Biochemist: The target is fungal GPN-loop GTPase 3, with the sequence: MGRHCQLVMGPAGSGKSTFCATMMTHCQATKRRVHLVNLDPAAEHFEYEPTIDIRELITLEDVMDELGYGPNGGLIYCLEFLLNNLDWLEEEIGNYDDDYLIFDCPGQIELYTHFPIMRRICESLRLWNMSICGVYCLESQFMEDKSKYFSGVLSAMSAMVNLEIPHVNVMTKMDLVEGDYGNINKEEEEEDEKMEGETDEDEKERRRRRRRRRMEKALAKREVDRYLDPDPMLIADEAGKVEGLYGAASPSSMKFKALNQAIVQLIDDYSMVSFIPLNITDEDSVEYVLSSVDHAMQYGEDLEPKEPDDAVEYDDE

The starting minibinder is: SELAEYQEKLRMAFVILVGLFIQYLQEEEDEELKDRLLDMIEVALAEFRRLKAKVDRLEAEAAANQ

Modelled complex:
Amino acid sequence: MGRHCQLVMGPAGSGKSTFCATMMTHCQATKRRVHLVNLDPAAEHFEYEPTIDIRELITLEDVMDELGYGPNGGLIYCLEFLLNNLDWLEEEIGNYDDDYLIFDCPGQIELYTHFPIMRRICESLRLWNMSICGVYCLESQFMEDKSKYFSGVLSAMSAMVNLEIPHVNVMTKMDLVEGDYGNINKEEEEEDEKMEGETDEDEKERRRRRRRRRMEKALAKREVDRYLDPDPMLIADEAGKVEGLYGAASPSSMKFKALNQAIVQLIDDYSMVSFIPLNITDEDSVEYVLSSVDHAMQYGEDLEPKEPDDAVEYDDE
Amino acid sequence: SELAEYQEKLRMAFVILVGLFIQYLQEEEDEELKDRLLDMIEVALAEFRRLKAKVDRLEAEAAANQ
Repeated sequence: MGRHCQLVMGPAGSGKSTFCATMMTHCQATKRRVHLVNLDPAAEHFEYEPTIDIRELITLEDVMDELGYGPNGGLIYCLEFLLNNLDWLEEEIGNYDDDYLIFDCPGQIELYTHFPIMRRICESLRLWNMSICGVYCLESQFMEDKSKYFSGVLSAMSAMVNLEIPHVNVMTKMDLVEGDYGNINKEEEEEDEKMEGETDEDEKERRRRRRRRRMEKALAKREVDRYLDPDPMLIADEAGKVEGLYGAASPSSMKFKALNQAIVQLIDDYSMVSFIPLNITDEDSVEYVLSSVDHAMQYGEDLEPKEPDDAVEYDDE
Repeated sequence: SELAEYQEKLRMAFVILVGLFIQYLQEEEDEELKDRLLDMIEVALAEFRRLKAKVDRLEAEAAANQ
């Protein structure tokens, strides 16, 4: 028997809420006792009402209004307040000792780079015997905004390295990308229908359009795969394109290029970032994501029948 | 251990370096801040490289002593 949780992270617009709702729905459908834990004091709306909610302890709005903090300073204050009141969190979690928890975490990158707050929260959860997996979300539409994609990849890496917990990256809303393919297929079906009175020249034109659509579909698929499993040069190229827009070789632009090349090399040395695609209309996709998270934190392994063995078991902490 | 201590320092140096780089990428309006961020990134990169060299040396020493 163990206590298990996901820490779901990602920037605003990353599909984090959709991911949490999808996991809640799937876990309930498979009779897993699951609860949503909100750790974002700035959260406004939830599809599933949180069972445990930091807003009952402190909210960003109240801190900004009453103490005069800006949004980033106020967020830090709220989470430091949580760290000074961890008995609240421990008691709330204790009401659900055998249950699966999904933590909806704040997405602000500062919590995973400059401030040790989320790391300290993870350390406390471990002290309470929680098995933890971090889940970092990016939305598929980030692929269309290269700056957001690169920043998202770096943020995922920073969270992974800073928190030092098992980690899975998820590309959310893949149904929107696959829906685009569906529109192409629908147009292809309409073009493939033989029209009454169609000539040989009409059929040749229809075949040409069909070939073009197949090529467009293959190219779109290839681009998506590159973003799900990128190499370091793709990451570096996307960052560099923003600087090249006006062509002037300023000292700052040249310094950035040199530092960017050094950062890409560091990324390659530490680990490659890859994303598991999540298409909420595909139950196999949902099950694969949950199974990957469960495997990373060894969920369910302590449910197997225990057989005596010849070796003495040791209690590891 | 000395190796474990420096591995932790190296990890933190990596996180700081990447965070500054992300901050640089996200800043769109304040060119003076962007220039300062590049300077900070350069310093952070130098510190990361110093710690990496120390960790590599400590790892080589540990391997030689087995």

All structures and effects on binding here are computed predictions, not laboratory measurements.

Is a variant with alanine in place of the binder's Val18 and tyrosine in place of its Phe48 likely to gain or lose affinity?

Structural biologist: It is predicted to gain a great deal, and becomes the current lead. Val18 rests against the target's Leu154, whereas Ala18 only grazes target Ser158. Phe48 lies against the target's Leu266 and Tyr270; tyrosine keeps Leu266 and hydrogen-bonds to target Asp269 through its added hydroxyl. The binder's Phe21 and Tyr24 also gain contacts, although its Glu8 and Arg11 lose polar ones. A smaller residue 18 may let the helix settle differently, but neither change can be credited alone.

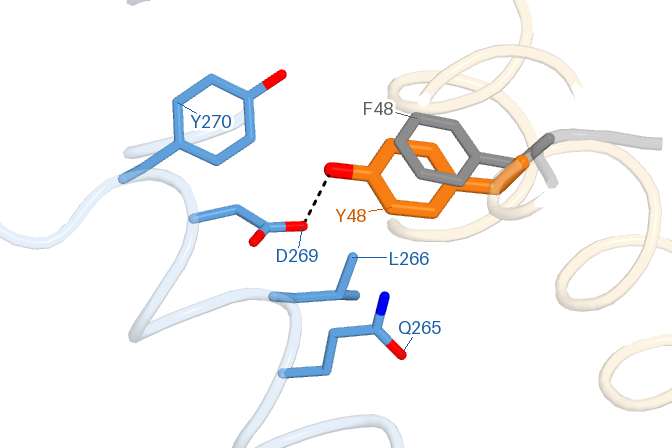
Tyrosine (orange) in place of Phe48 (gray), with target Gln265, Leu266, Asp269 and Tyr270 in blue. Dashes in these pictures mark polar contacts in a single prediction; some don't hold up in repeat predictions, and the text doesn't count them.

Biochemist: Tell me if isoleucine in place of Leu17 compromises binding.

Structural biologist: Yes, predicted binding is compromised, so leucine stays. Both touch the target's Leu266, but binder Phe21 loses target Ala262 and Leu266, and binder Tyr24 loses target Leu259. Isoleucine branches next to the backbone, which may disturb how the helix sits.

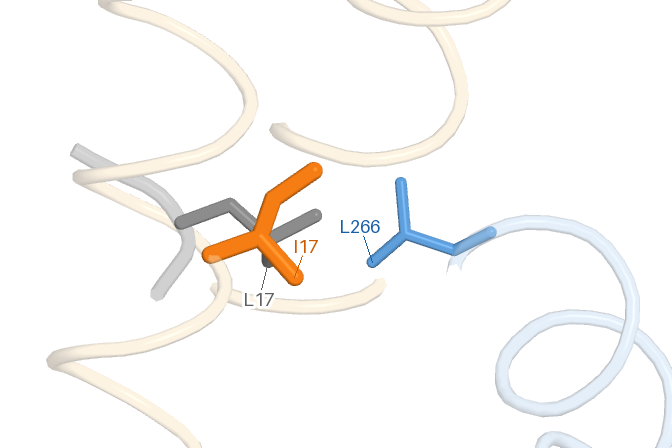
Isoleucine in place of Leu17, beside target Leu266.

Biochemist: If glutamine in place of Val15 were the only difference from the current lead, would binding remain the same?

Structural biologist: Yes, it is expected to stay about the same. Valine touches the target's Thr113 and Asn162, while glutamine hydrogen-bonds to the side chain and backbone of target Ser158. Those bonds may only repay the cost of taking an amide out of water. Valine stays.

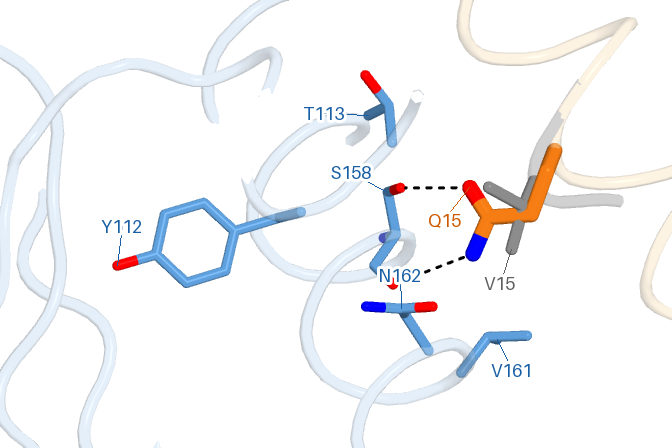
Glutamine in place of Val15, with target Thr113, Ser158 and Asn162.

Biochemist: Is threonine in place of Ile41 likely to gain or lose affinity?

Structural biologist: The prediction is a loss, so isoleucine is kept. Ile41 only brushes the target's Leu259, and threonine actually makes fuller contact, but binder Phe21 loses target Ala262 and Leu266. A polar hydroxyl probably suits this greasy spot poorly.

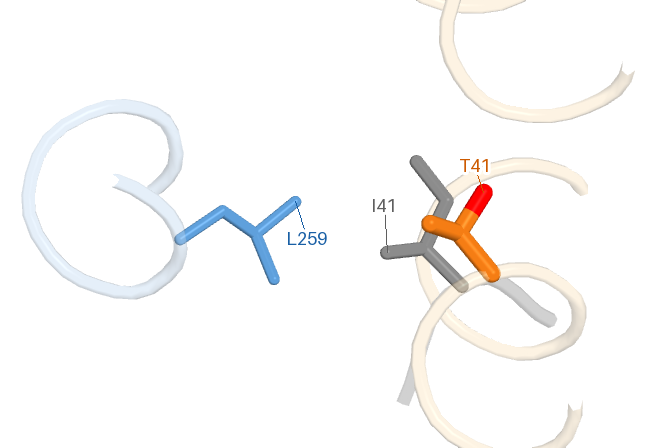
Threonine in place of Ile41, beside target Leu259.

Biochemist: Does tryptophan in place of Tyr24 compromise binding?

Structural biologist: No, modelled binding is intact. Tyrosine leans on the target's Leu259, and the larger ring reaches target Phe256 too. The added contact brings no clear benefit, so the current lead stands.

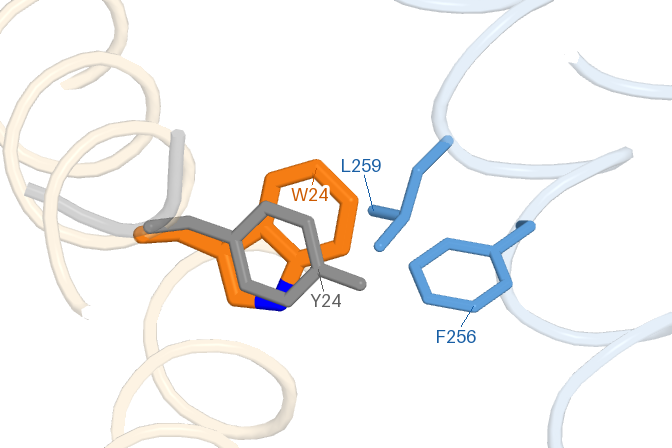
Tryptophan in place of Tyr24, with target Phe256 and Leu259.

Biochemist: With tyrosine in place of Arg11 as the only difference, would binding remain the same?

Structural biologist: No, it is predicted to decrease sharply. Arginine lies against the target's Val161 and forms a salt bridge with its Glu164. Tyrosine keeps only Val161, and binder Val15 loses target Asn162. Losing the charge pair plausibly matters in this design, which retains arginine.

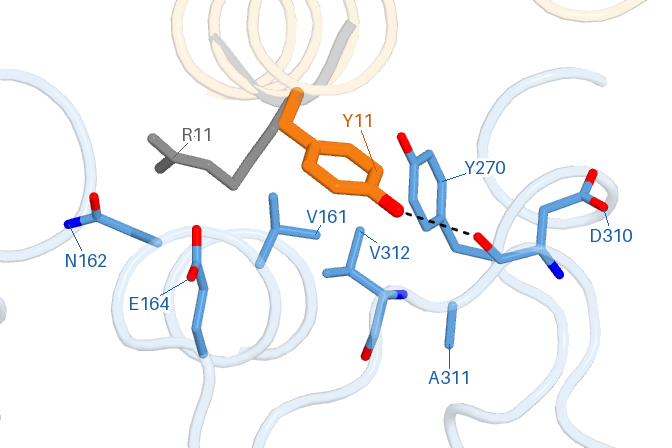
Tyrosine in place of Arg11, with target Val161, Asn162 and Glu164.

Biochemist: Assess whether leucine in place of Val15 is likely to gain or lose affinity.

Structural biologist: A gain is predicted, and this variant becomes the current lead. Leucine keeps valine's contacts with the target's Thr113 and Asn162 and extends to its Ser158 and Val161. Glutamine also reaches Ser158 without benefit, so the advantage seems to come from added reach with a nonpolar surface.

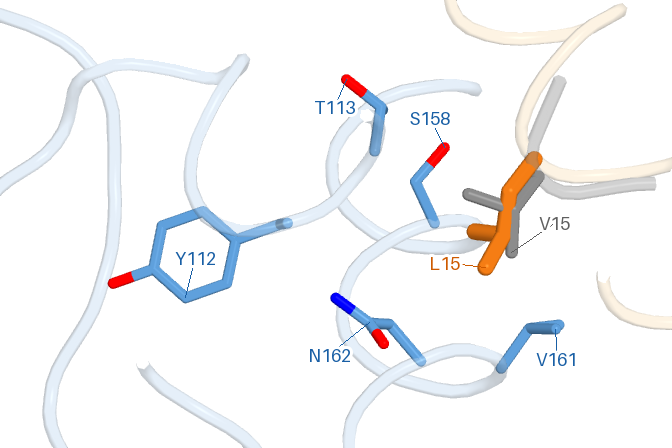
Leucine in place of Val15, with target Thr113, Ser158, Val161 and Asn162.

Biochemist: Tell me if lysine in place of Arg11 compromises binding.

Structural biologist: No, computed binding holds. Like arginine, lysine touches the target's Val161 and pairs with its Glu164, though it sits near the positive target Arg119. Either cation appears to serve, and arginine stays.

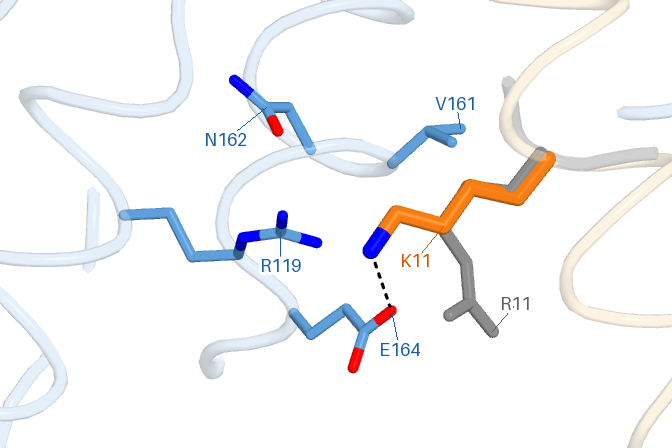
Lysine in place of Arg11, with target Arg119, Val161 and Glu164.

Biochemist: If asparagine in place of Tyr48 were the only difference, would binding remain the same?

Structural biologist: No, a large decrease is expected, so tyrosine remains. Asparagine hydrogen-bonds to the target's Tyr270 but gives up tyrosine's contact with target Leu266 and its bond to target Asp269. Binder Arg49 also loses target Gln265. A short amide apparently cannot replace a ring that covers nonpolar surface.

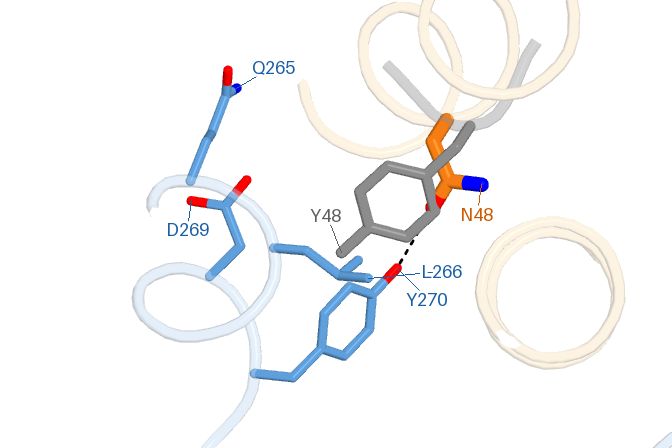
Asparagine in place of Tyr48, with target Gln265, Leu266, Asp269 and Tyr270.

Biochemist: Would glutamate in place of Ala4 be likely to gain or lose affinity?

Structural biologist: Likely neither; predicted affinity holds. Neither residue makes a lasting contact with the target, which probably explains the indifference. Alanine is retained.

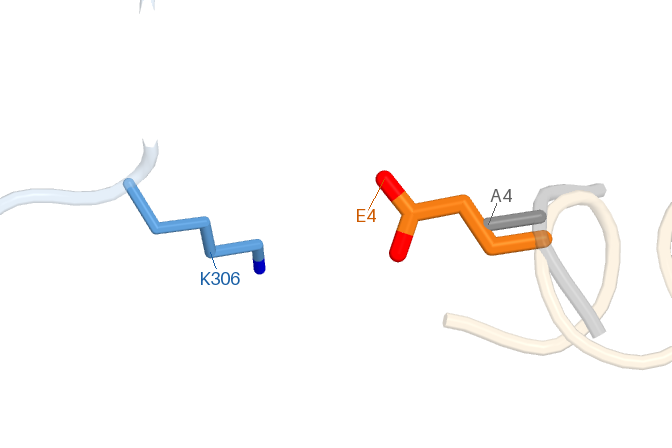
Glutamate in place of Ala4, shown with target Lys306.

Biochemist: Does isoleucine in place of Phe21 compromise binding?

Structural biologist: It doesn't; it strengthens predicted binding, and this variant is now the current lead. Isoleucine keeps the ring's contacts with the target's Leu154, Leu259, Ala262 and Ile263, but not Leu266. Meanwhile binder Phe14 reaches target Ser158, binder Leu17 meets target Ala262, and binder Asp35 forms a salt bridge with target Lys255. A more compact side chain may let the surrounding interface fit more snugly.

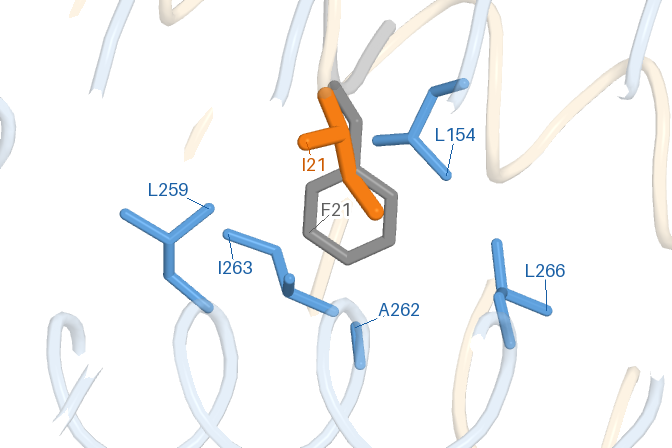
Isoleucine in place of Phe21, with target Leu154, Leu259, Ala262, Ile263 and Leu266.

Biochemist: Would binding remain the same with just phenylalanine in place of Tyr24?

Structural biologist: Yes, it is modelled as about the same. Both rings touch the target's Leu259, and phenylalanine adds target Phe256, as tryptophan does. The hydroxyl seems dispensable, but the change is not carried forward.

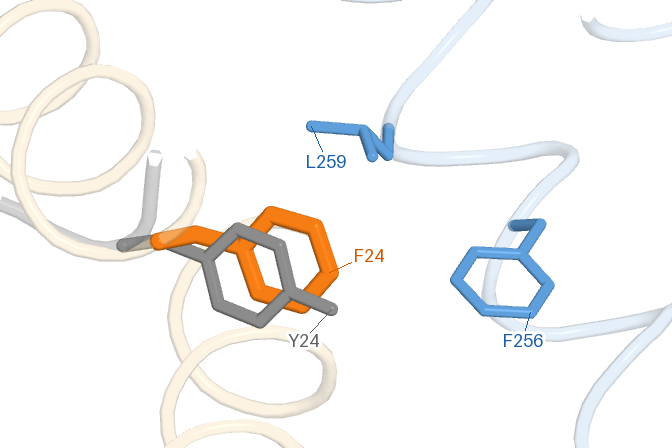
Phenylalanine in place of Tyr24, with target Phe256 and Leu259.

Biochemist: Is a variant with tyrosine in place of Arg11 and leucine in place of Phe14 likely to gain or lose affinity?

Structural biologist: Likely neither; affinity is expected to hold, and the current lead stands. Tyr11 keeps the target's Val161 but loses the hydrogen bond to its backbone and the salt bridge to target Glu164. Leu14 keeps the target's Val161, Leu266 and Tyr270 while losing Met157 and Ser158. These contacts don't explain why tyrosine is tolerated now. Binder positions 15 and 21 also differ from the earlier Tyr11 variant, so Leu14 cannot be singled out.

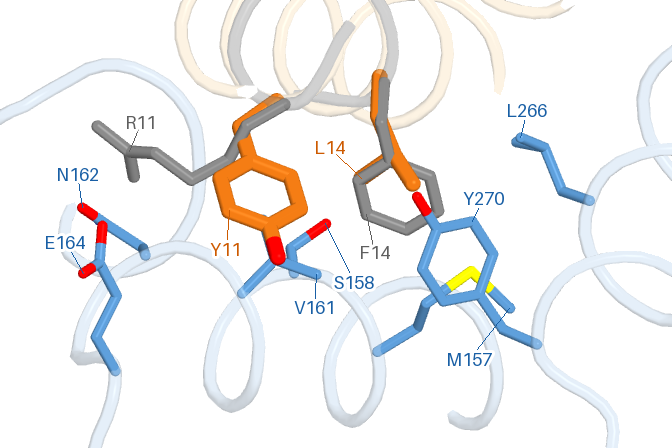
Leucine in place of Phe14 and tyrosine in place of Arg11, with target Met157, Val161, Glu164, Leu266 and Tyr270.

Biochemist: Tell me if isoleucine in place of Leu25 compromises binding.

Structural biologist: No, predicted binding is intact. Isoleucine keeps the target's Ser147 and Ser151 but loses its Phe150, and binder Gln26 no longer hydrogen-bonds to Ser151. Those lost contacts seem to count for little. Leucine stays.

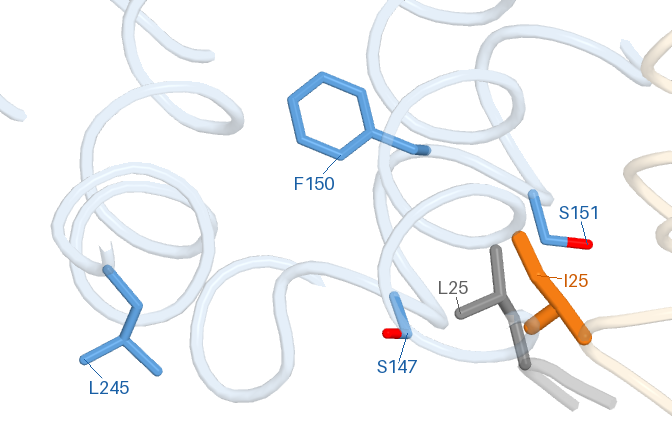
Isoleucine in place of Leu25, with target Ser147, Phe150 and Ser151.

Biochemist: If proline in place of Asp39 were the only difference, would binding remain the same?

Structural biologist: Yes, computed binding is about the same. Aspartate's salt bridge to the target's Lys255 disappears, and proline makes no stable contact. Binder Asp35 also pairs with that lysine, which may cushion the loss. Proline usually strains a helix, and the contacts don't explain its tolerance here. Aspartate is kept.

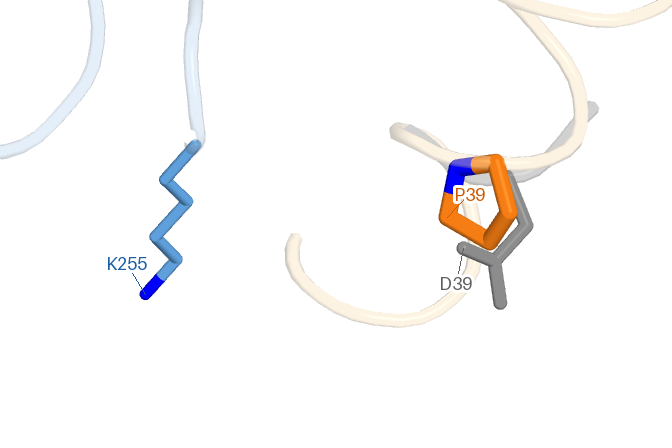
Proline in place of Asp39, with target Lys255.

Biochemist: Assess whether valine in place of Ile22, together with tryptophan in place of Leu45, is likely to gain or lose affinity.

Structural biologist: Neither is predicted, so both changes are left behind. Valine keeps the target's Ile109 and Leu154 and trades its Ser155 for Ser151. Tryptophan covers the same target residues as leucine: Ala258, Gln261, Ala262 and Gln265. The binder's Ile21 and Tyr48 lose some packing. Each change could be neutral, or their effects could cancel.

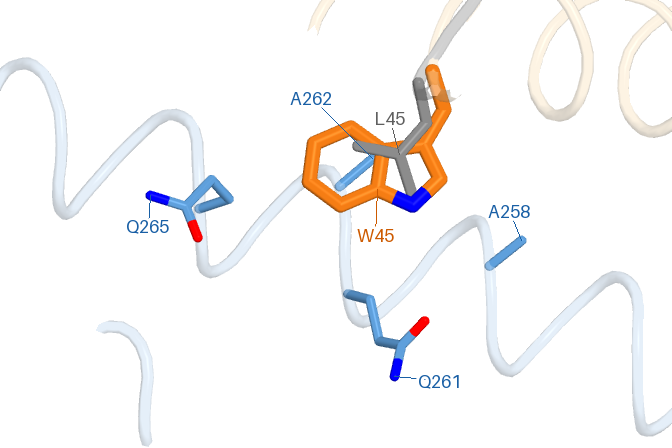
Tryptophan in place of Leu45, with target Ala258, Gln261, Ala262 and Gln265.

Biochemist: Does serine in place of Leu25 compromise binding?

Structural biologist: No, binding is expected to hold, and the current lead is unchanged. Serine gives up leucine's packing against the target's Ser147, Phe150 and Ser151, and hydrogen-bonds to Ser151 while binder Gln26 stops doing so. Together with the isoleucine variant, this suggests a permissive position.

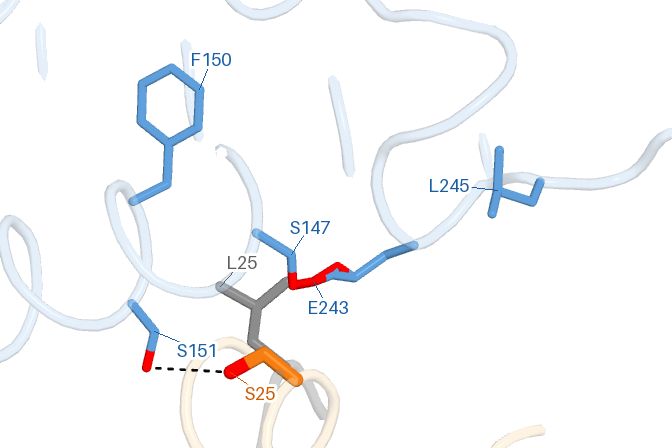
Serine in place of Leu25, with target Ser147, Phe150 and Ser151.

Biochemist: Which design comes out best overall?

Structural biologist: The binder carrying Leu15, Ala18, Ile21 and Tyr48. It is predicted to bind far better than the start, and its interface is modelled with confidence. Its sequence is: SELAEYQEKLRMAFLILAGLIIQYLQEEEDEELKDRLLDMIEVALAEYRRLKAKVDRLEAEAAANQ

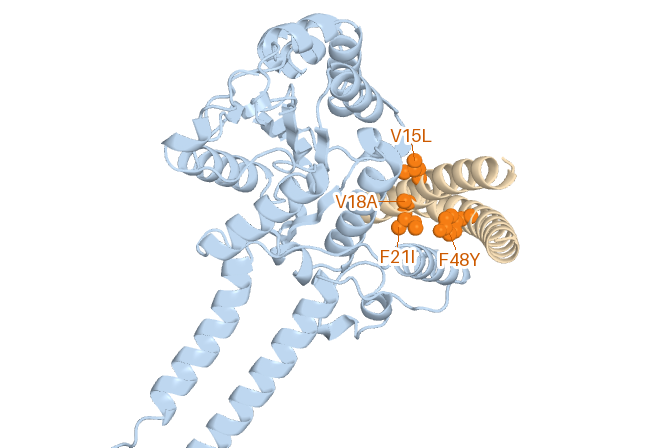
The final complex, with the target pale blue, the binder pale orange and side chains that differ from the start as orange spheres.

Biochemist: What does this target want from a binder?

Structural biologist: The predictions favor two helices presenting a nonpolar face that fits without excess bulk. On the first, that means leucine at 15 against the target's Ser158, Val161 and Asn162, and compact isoleucine at 21 among its Leu154, Leu259, Ala262 and Ile263. Nonpolar binder residues at 14, 17 and 22 complete that face. On the second helix, they favor tyrosine at 48, covering target Leu266 and bonding to target Asp269, with nonpolar residues at 41 and 45. Alanine at 18 is supported only in company with Tyr48. Arginine or lysine at 11 suits target Glu164, although the need for that charge depends on the rest of the binder.

The predictions argue against isoleucine at 17, threonine at 41 and especially a short polar residue such as asparagine at 48, and they make tyrosine at 11 a risk. Binder positions 4, 24, 25 and 39 tolerate the changes tried, and an extra contact or hydrogen bond does not by itself raise predicted affinity.